The target was a DUF1320 domain-containing protein from Flavobacteriales.

Target sequence: MYLEPNELKTHAYAHELQAIIQGDETIALASIDTAIEFAKSKLMKAYDVDAIFSTTGSDRNPLLLKIVKDIAVWELIGLANPSIDYPDKKYRYEQAVDWLTAVYKGMPANLPLKEEQNSKTQSFSLHSNPKRENYF

Starting minibinder sequence: SGETVPQILAELARLLARMARQAKKRIRVLTKDRDGDEADEMDAELKRFAMRVARRVIRRALKAKGLDGDPAFVQRVVDEYAARFRRALN

Folding the sequences together gives this model.
Amino acid sequence: MYLEPNELKTHAYAHELQAIIQGDETIALASIDTAIEFAKSKLMKAYDVDAIFSTTGSDRNPLLLKIVKDIAVWELIGLANPSIDYPDKKYRYEQAVDWLTAVYKGMPANLPLKEEQNSKTQSFSLHSNPKRENYF
Amino acid sequence: SGETVPQILAELARLLARMARQAKKRIRVLTKDRDGDEADEMDAELKRFAMRVARRVIRRALKAKGLDGDPAFVQRVVDEYAARFRRALN
């Protein structure tokens, strides 16, 4: 799997969150699933999300891995105890969402592109005339 | 000493109920300042997102407990528990 609960536990750095992950991996797994699906929703327009999320170990993109971990920790907090206040985890979540939003809007990421994005004979994406109509 | 199938499914149901409550809270927060049409469209989109996550969680839970050997059983559990999640979400 792309991200394991033990990796999330190490990333959380908070004693109570680490205890939650250790005692109930099903919550950790649900949080990871949510983070991965959210990241896919922002990446799938331009990037090969199947290739990205099939990577394991050191083949995983380090920045994206951090982004997914930050989102998963915040989702974990929501599932486990929504009354606990973790402003540092909220801040990291917000930064992670901002990064994914920027990539969605066109900021380049060092990730595998969709195969269609690399096909460049006369694609509509190469001829961007937004005001003009090209009817073919 | 191992978990029974009914115990595994009961744990899954409790997890899905917590996920539904959190999804409803997220939807409420994200739609509260939008006009009615935009709020309705966002509500539908966020519910579709929540449903995709729920189905993935159900399949992963079955696989983690070694209950994924019979595709027909897996599909019946996914269909039933996703329907429960949808009702809780709505």
């Amino acid at each position: 799997m792309y991200l394991e609960p033990n990796e999330l536990k190490t990333h959380a750095y908070a004693h109570e969150l680490q205890a939650i992950i250790q005692g109930d991996e099903t919550i950790a797994l649900a949080s990871i699933d949510t983070a991965i699906e959210f990241a896919k929703s922002k990446l799938m327009k331009a990037y090969d999300v199947d290739a990205i999320f099939s990577t394991t170990g050191s083949d995983r993109n380090p920045l994206l891995l951090k982004i997914v971990k930050d989102i998963a920790v915040w989702e974990l907090i929501g599932l486990a105890n929504p009354s606990i206040d973790y402003p540092d985890k909220k801040y990291r979540y917000e930064q992670a969402v901002d990064w994914l939003t920027a990539v969605y809007k066109g900021m380049p990421a060092n990730l595998p592109l969709k195969e269609e994005q690399n096909s460049k004979t006369q694609s509509f994406s190469l001829h961007s005339n937004p005001k003009r109509e090209n009817y073919f | 000493s191992g978990e029974t199938v009914p115990q595994i499914l009961a744990e899954l149901a409790r997890l899905l109920a917590r996920m539904a409550r959190q999804a409803k809270k997220r939807i409420r927060v994200l739609t509260k300042d939008r006009d009615g049409d935009e709020a309705d469209e966002m509500d539908a989109e966020l519910k579709r997102f929540a449903m995709r996550v729920a189905r993935r969680v159900i399949r992963r839970a079955l696989k983690a407990k070694g209950l994924d050997g019979d595709p027909a059983f897996v599909q019946r559990v996914v269909d039933e528990y996703a329907a429960r999640f949808r009702r809780a979400l709505n």

Every structure and outcome described here was predicted by computation, and none was measured in an assay.

In the p.Leu15Arg variant, the binder's predicted hold on the target was far weaker. Leu15, in the binder's first helix, had rested against target Thr26 and Ala30, and with arginine the complex could not be modelled reliably. This small, largely nonpolar patch probably could not accommodate a long, charged side chain.

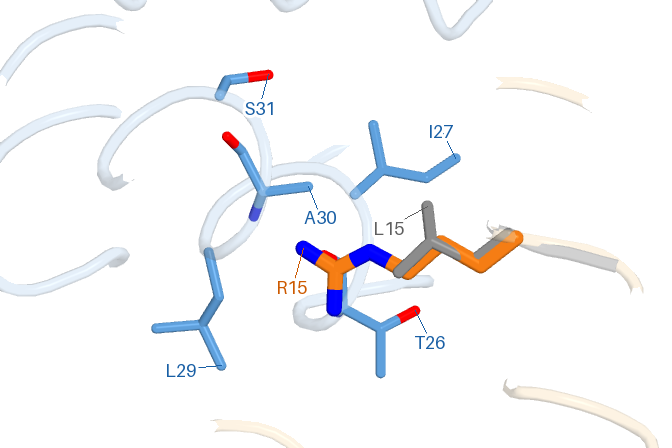
Mutation p.Leu15Arg overlaid on the earlier pose near target Thr26 and Ala30, with the old side chain gray, the new one orange and target residues blue. These views use one predicted model apiece and draw its polar contacts as dashes; only those that persist from model to model count as bonds in the text.

Once p.Arg60Asn was made, the binder was expected to grip about as tightly as the starting design. Arg60, in its second helix, had touched target Leu29 and formed a salt bridge with Asp33, whereas asparagine made no lasting contact. The salt bridge therefore seemed dispensable.

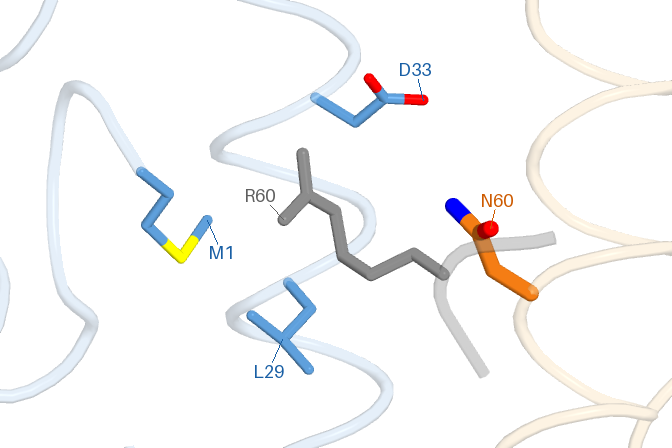
Mutation p.Arg60Asn beside target Met1, Leu29 and Asp33.

Taken on its own, p.Phe49Ala appeared to favor predicted binding greatly, and it was carried forward. In the binder's second helix, Phe49 had lain against target Thr34, Glu37 and Phe38. Alanine only grazed Glu37, but binder Leu46 now reached target Phe38, and binder Arg52 met Glu37. Although some other contacts were lost, removing the ring may have let the helix settle closer.

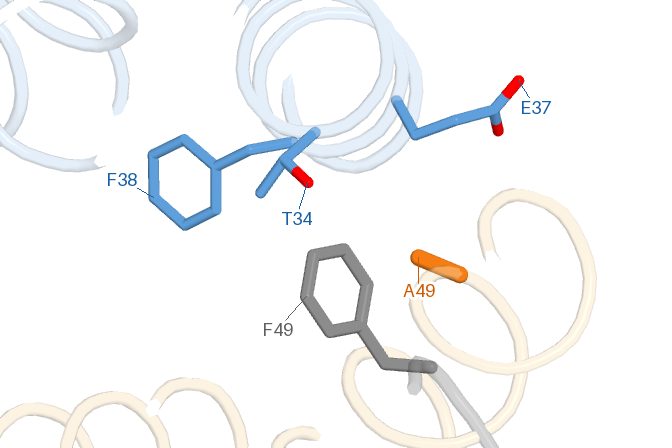
Mutation p.Phe49Ala beside target Thr34, Glu37 and Phe38.

In the p.Arg60Trp variant, the modelled hold was stronger than in the best design so far, and the mutation was kept. Tryptophan gave up the salt bridge to target Asp33 but lay against Met1, Leu29 and Asp33. Its broad ring plausibly buried more surface than arginine had. Elsewhere, binder Met42 gained contact with target Tyr104.

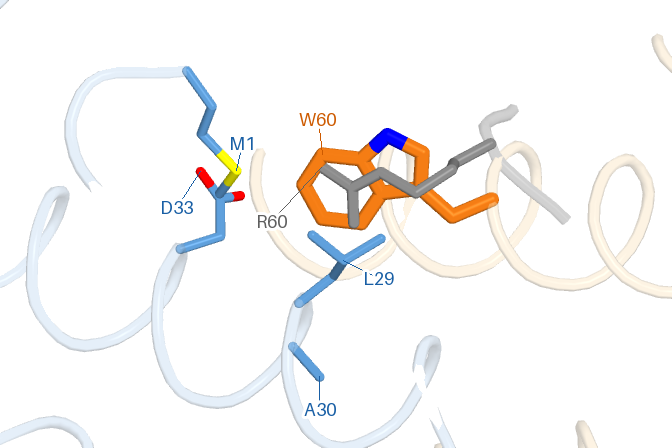
Mutation p.Arg60Trp beside target Met1, Leu29 and Asp33.

Once p.Ala49His was made, the binder was predicted to grip far more loosely than the best design so far. Alanine had only brushed target Glu37, and histidine left no dependable binding arrangement. As with phenylalanine, a ring seemed too bulky here.

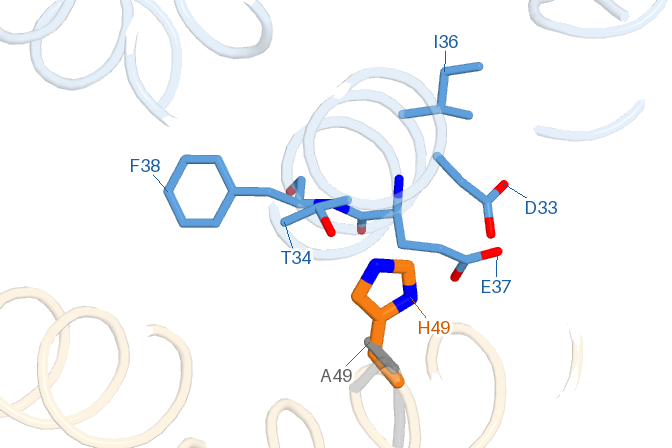
Mutation p.Ala49His overlaid on the earlier pose near target Thr34, Glu37 and Phe38.

By itself, p.Met42Asp appeared neutral for computed binding, so methionine stayed. Both side chains, projecting from the binder's second helix, touched target Tyr104, and aspartate added a hydrogen bond to it. That bond may only have repaid the cost of drawing a charged group out of water.

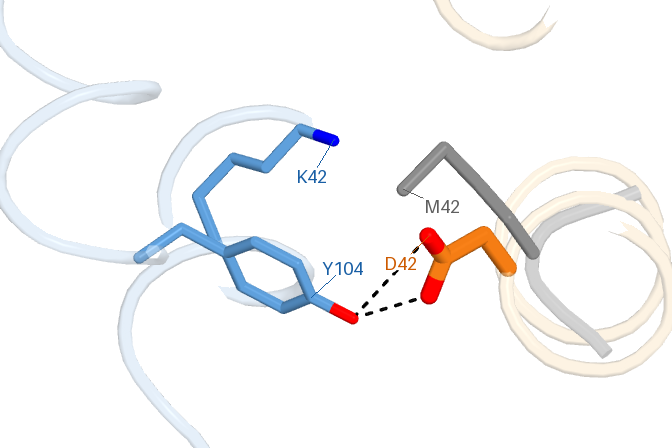
Mutation p.Met42Asp beside target Lys42 and Tyr104.

In the p.Met19Trp variant, the predicted hold was much weaker. Met19, in the binder's first helix, had leaned on target Leu79, and no trustworthy complex emerged with tryptophan. A flexible methionine could presumably fit where a large, rigid ring could not.

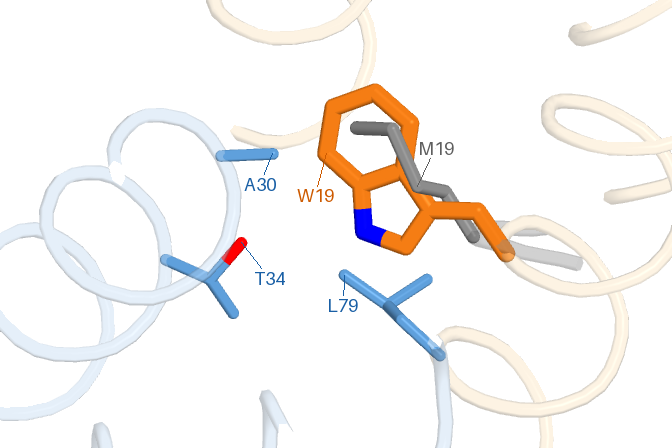
Mutation p.Met19Trp beside target Ala30, Thr34 and Leu79.

With p.Gln22Thr in place, the expected grip roughly matched that of the best design so far, which kept glutamine. Threonine preserved the first helix's contact with target Gly78 and added a hydrogen bond to Glu75. A new hydrogen bond often yields little because it replaces bonds to water.

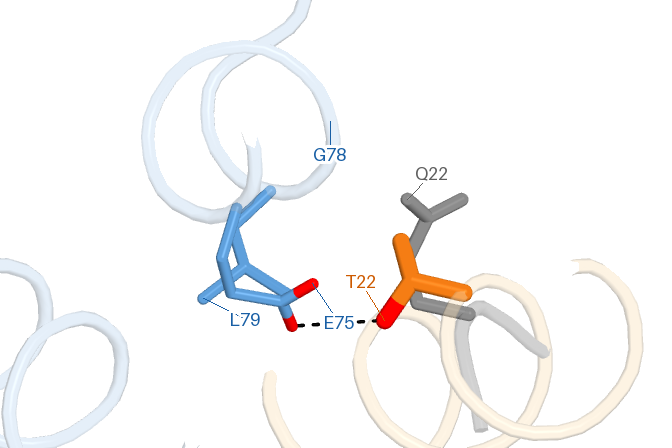
Mutation p.Gln22Thr beside target Glu75, Gly78 and Leu79.

Taken alone, p.Arg52Thr made little difference to predicted binding and was not retained. In the binder's second helix, a salt bridge to target Glu37 gave way to simple packing against the same residue. This charge pair, too, seemed to contribute little.

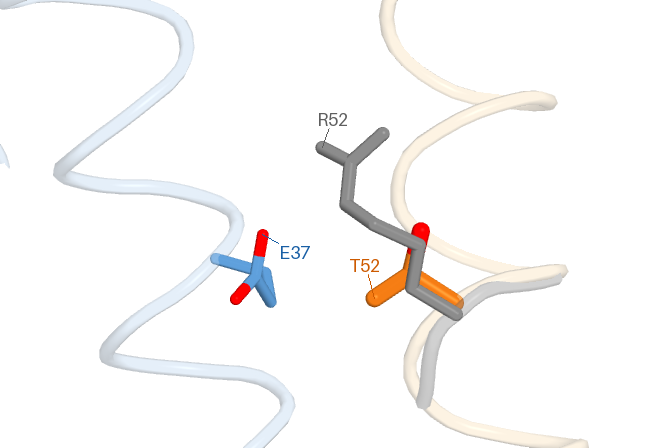
Mutation p.Arg52Thr beside target Glu37.

In the p.Leu30Tyr variant, the computed hold was essentially unchanged, and leucine remained. This first-helix position exchanged contact with target Phe38 for contact with Lys42. Binder Arg26 also lost Phe38, while binder Glu45 gained target Met44, so gains and losses may have cancelled.

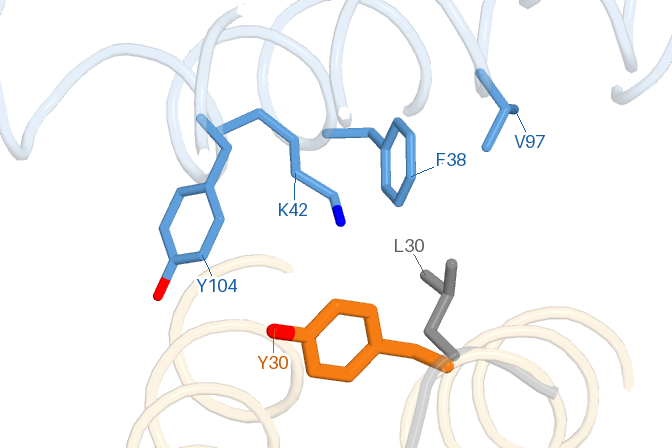
Mutation p.Leu30Tyr beside target Phe38, Lys42, Val97 and Tyr104.

Once p.Met19Arg was made, the predicted grip was far looser than that of the best design so far. Methionine had provided nonpolar contact with target Leu79, and with arginine the binder could not be placed with confidence. Together with the tryptophan result, this suggested a need for a nonpolar side chain of moderate size.

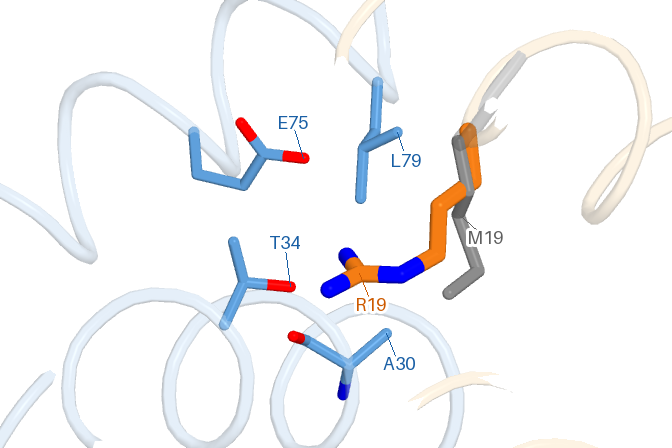
Mutation p.Met19Arg overlaid on the earlier pose near target Ala30, Thr34, Glu75 and Leu79.

On its own, p.Trp60Phe appeared to disfavor modelled binding. Phenylalanine kept target Leu29 but touched Glu25 and Thr26 in place of Met1 and Asp33. Aromatic character alone seemed insufficient, perhaps because the smaller ring could not span the same patch.

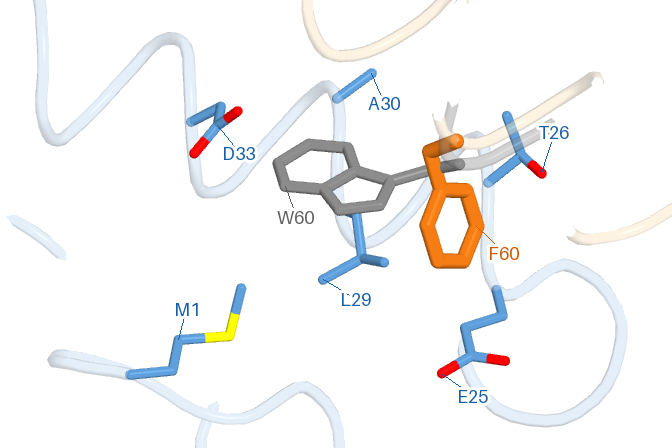
Mutation p.Trp60Phe beside target Met1, Glu25, Thr26, Leu29 and Asp33.

In the p.Arg34Leu variant, the predicted hold was stronger, and the mutation was carried forward. Arg34, in a binder loop, had sat near the positive charges of target Lys42 and Lys105. Leucine removed that likely repulsion and settled against target Tyr104. Binder Met19 also gained contact with target Ala30, and binder Gln22 formed hydrogen bonds to target Glu75. Charge relief and better packing may both have contributed.

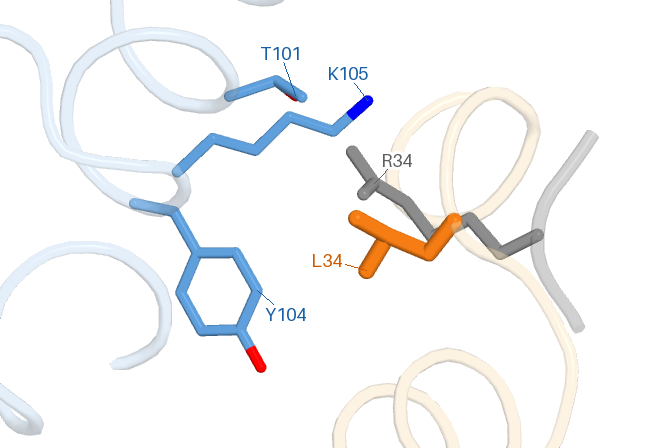
Mutation p.Arg34Leu, with the old binder overlaid on the new pose, near target Thr101, Tyr104 and Lys105.

After p.Leu30Trp, the binder was expected to grip about as tightly as the best design so far, so leucine again stayed. Leucine by now touched target Phe38, Lys42 and Val97. Tryptophan kept these, added Ala39, Ile71 and Leu100, and hydrogen bonded to target Tyr93. The contacts did not explain why this brought no gain.

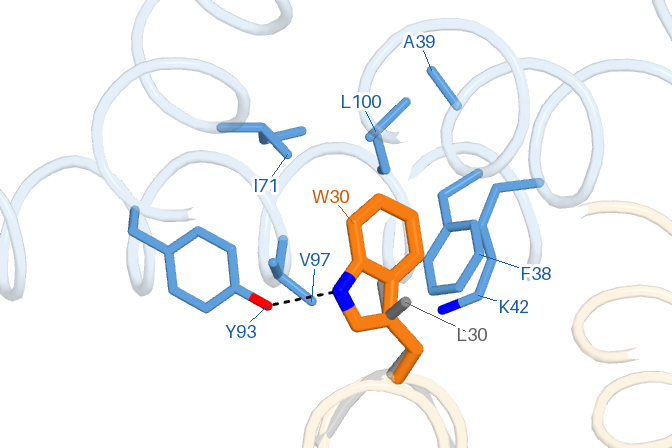
Mutation p.Leu30Trp among target Phe38, Ala39, Lys42, Ile71, Tyr93, Val97 and Leu100.

In isolation, p.Arg52Tyr appeared to weaken predicted binding. Tyrosine replaced the salt bridge to target Glu37 with packing, but threonine had done so without penalty in an earlier design. The ring more likely disturbed the fit, since binder Met19 lost target Ala30 and binder Gln22 lost its hydrogen bonds to target Glu75.

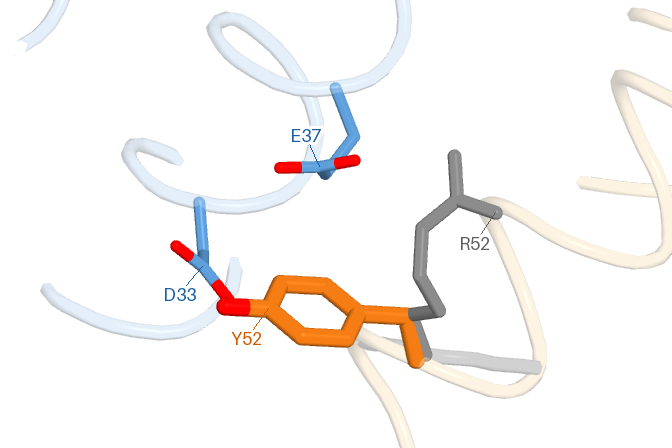
Mutation p.Arg52Tyr beside target Asp33 and Glu37.

In the p.Ala49Trp variant, the modelled hold was far weaker. Alanine had by now nestled against target Glu37 and Phe38, whereas tryptophan met Glu37 and Lys40. Binder Met19 and Gln22 again lost their respective contacts with target Ala30 and Glu75, consistent with a bulky ring shifting the binder out of place.

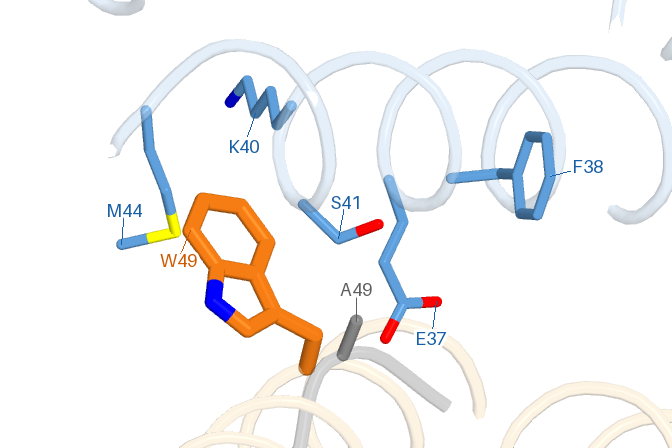
Mutation p.Ala49Trp beside target Glu37, Phe38 and Lys40.

Once p.Ala64Thr was made, the predicted grip was about as tight as that of the best design so far, and the mutation was not kept. Alanine, in the binder's second helix, had skimmed target Thr26, and threonine only skimmed Glu25 and Thr26. The position seemed too peripheral for this change to matter.

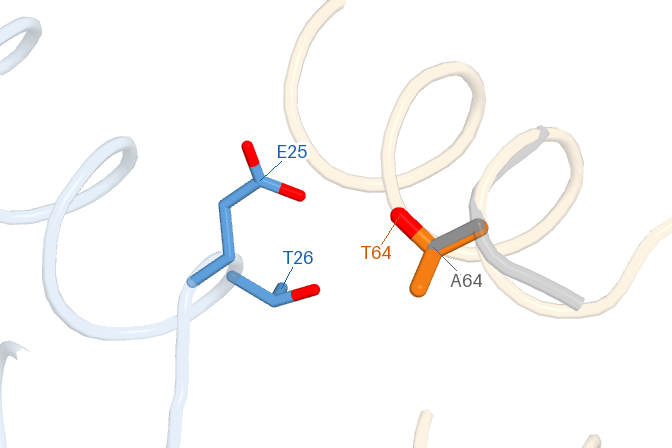
Mutation p.Ala64Thr beside target Glu25 and Thr26.

The best design overall carried p.Arg34Leu + p.Phe49Ala + p.Arg60Trp. Its interface was modelled with confidence, and its predicted binding was far better than that of the starting design.

Final sequence: SGETVPQILAELARLLARMARQAKKRIRVLTKDLDGDEADEMDAELKRAAMRVARRVIRWALKAKGLDGDPAFVQRVVDEYAARFRRALN

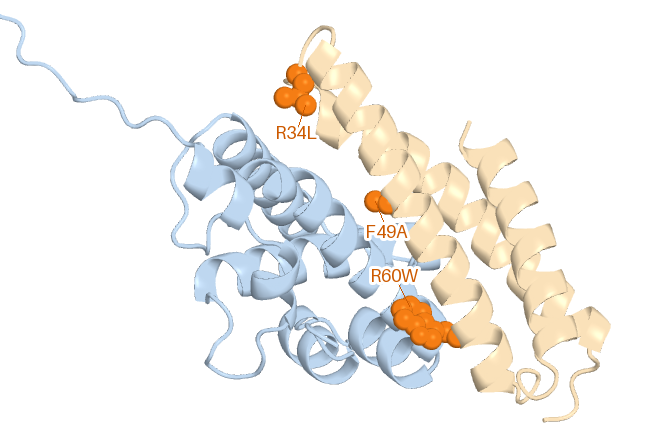
The final complex, with the target pale blue, the binder pale orange and the side chains of p.Arg34Leu + p.Phe49Ala + p.Arg60Trp as orange spheres.

Against this target, the predictions favored a small residue at binder position 49, facing target Glu37 and Phe38, and a broad tryptophan ring at position 60, covering target Met1, Leu29 and Asp33. At binder position 34 they preferred an uncharged, nonpolar leucine against target Tyr104. They also favored keeping the moderately sized nonpolar Leu15 and Met19 in the binder, which in the final model met target Ile27 and target Ala30 and Leu79, respectively.

Binder positions 22, 30, 42 and 64 tolerated the replacements tried, but extra contacts or hydrogen bonds there brought no predicted benefit. The predictions disfavored rings at binder position 49, tyrosine at 52, tryptophan at 19, and arginine at 15, at 19 or beside the target's lysines at binder position 34.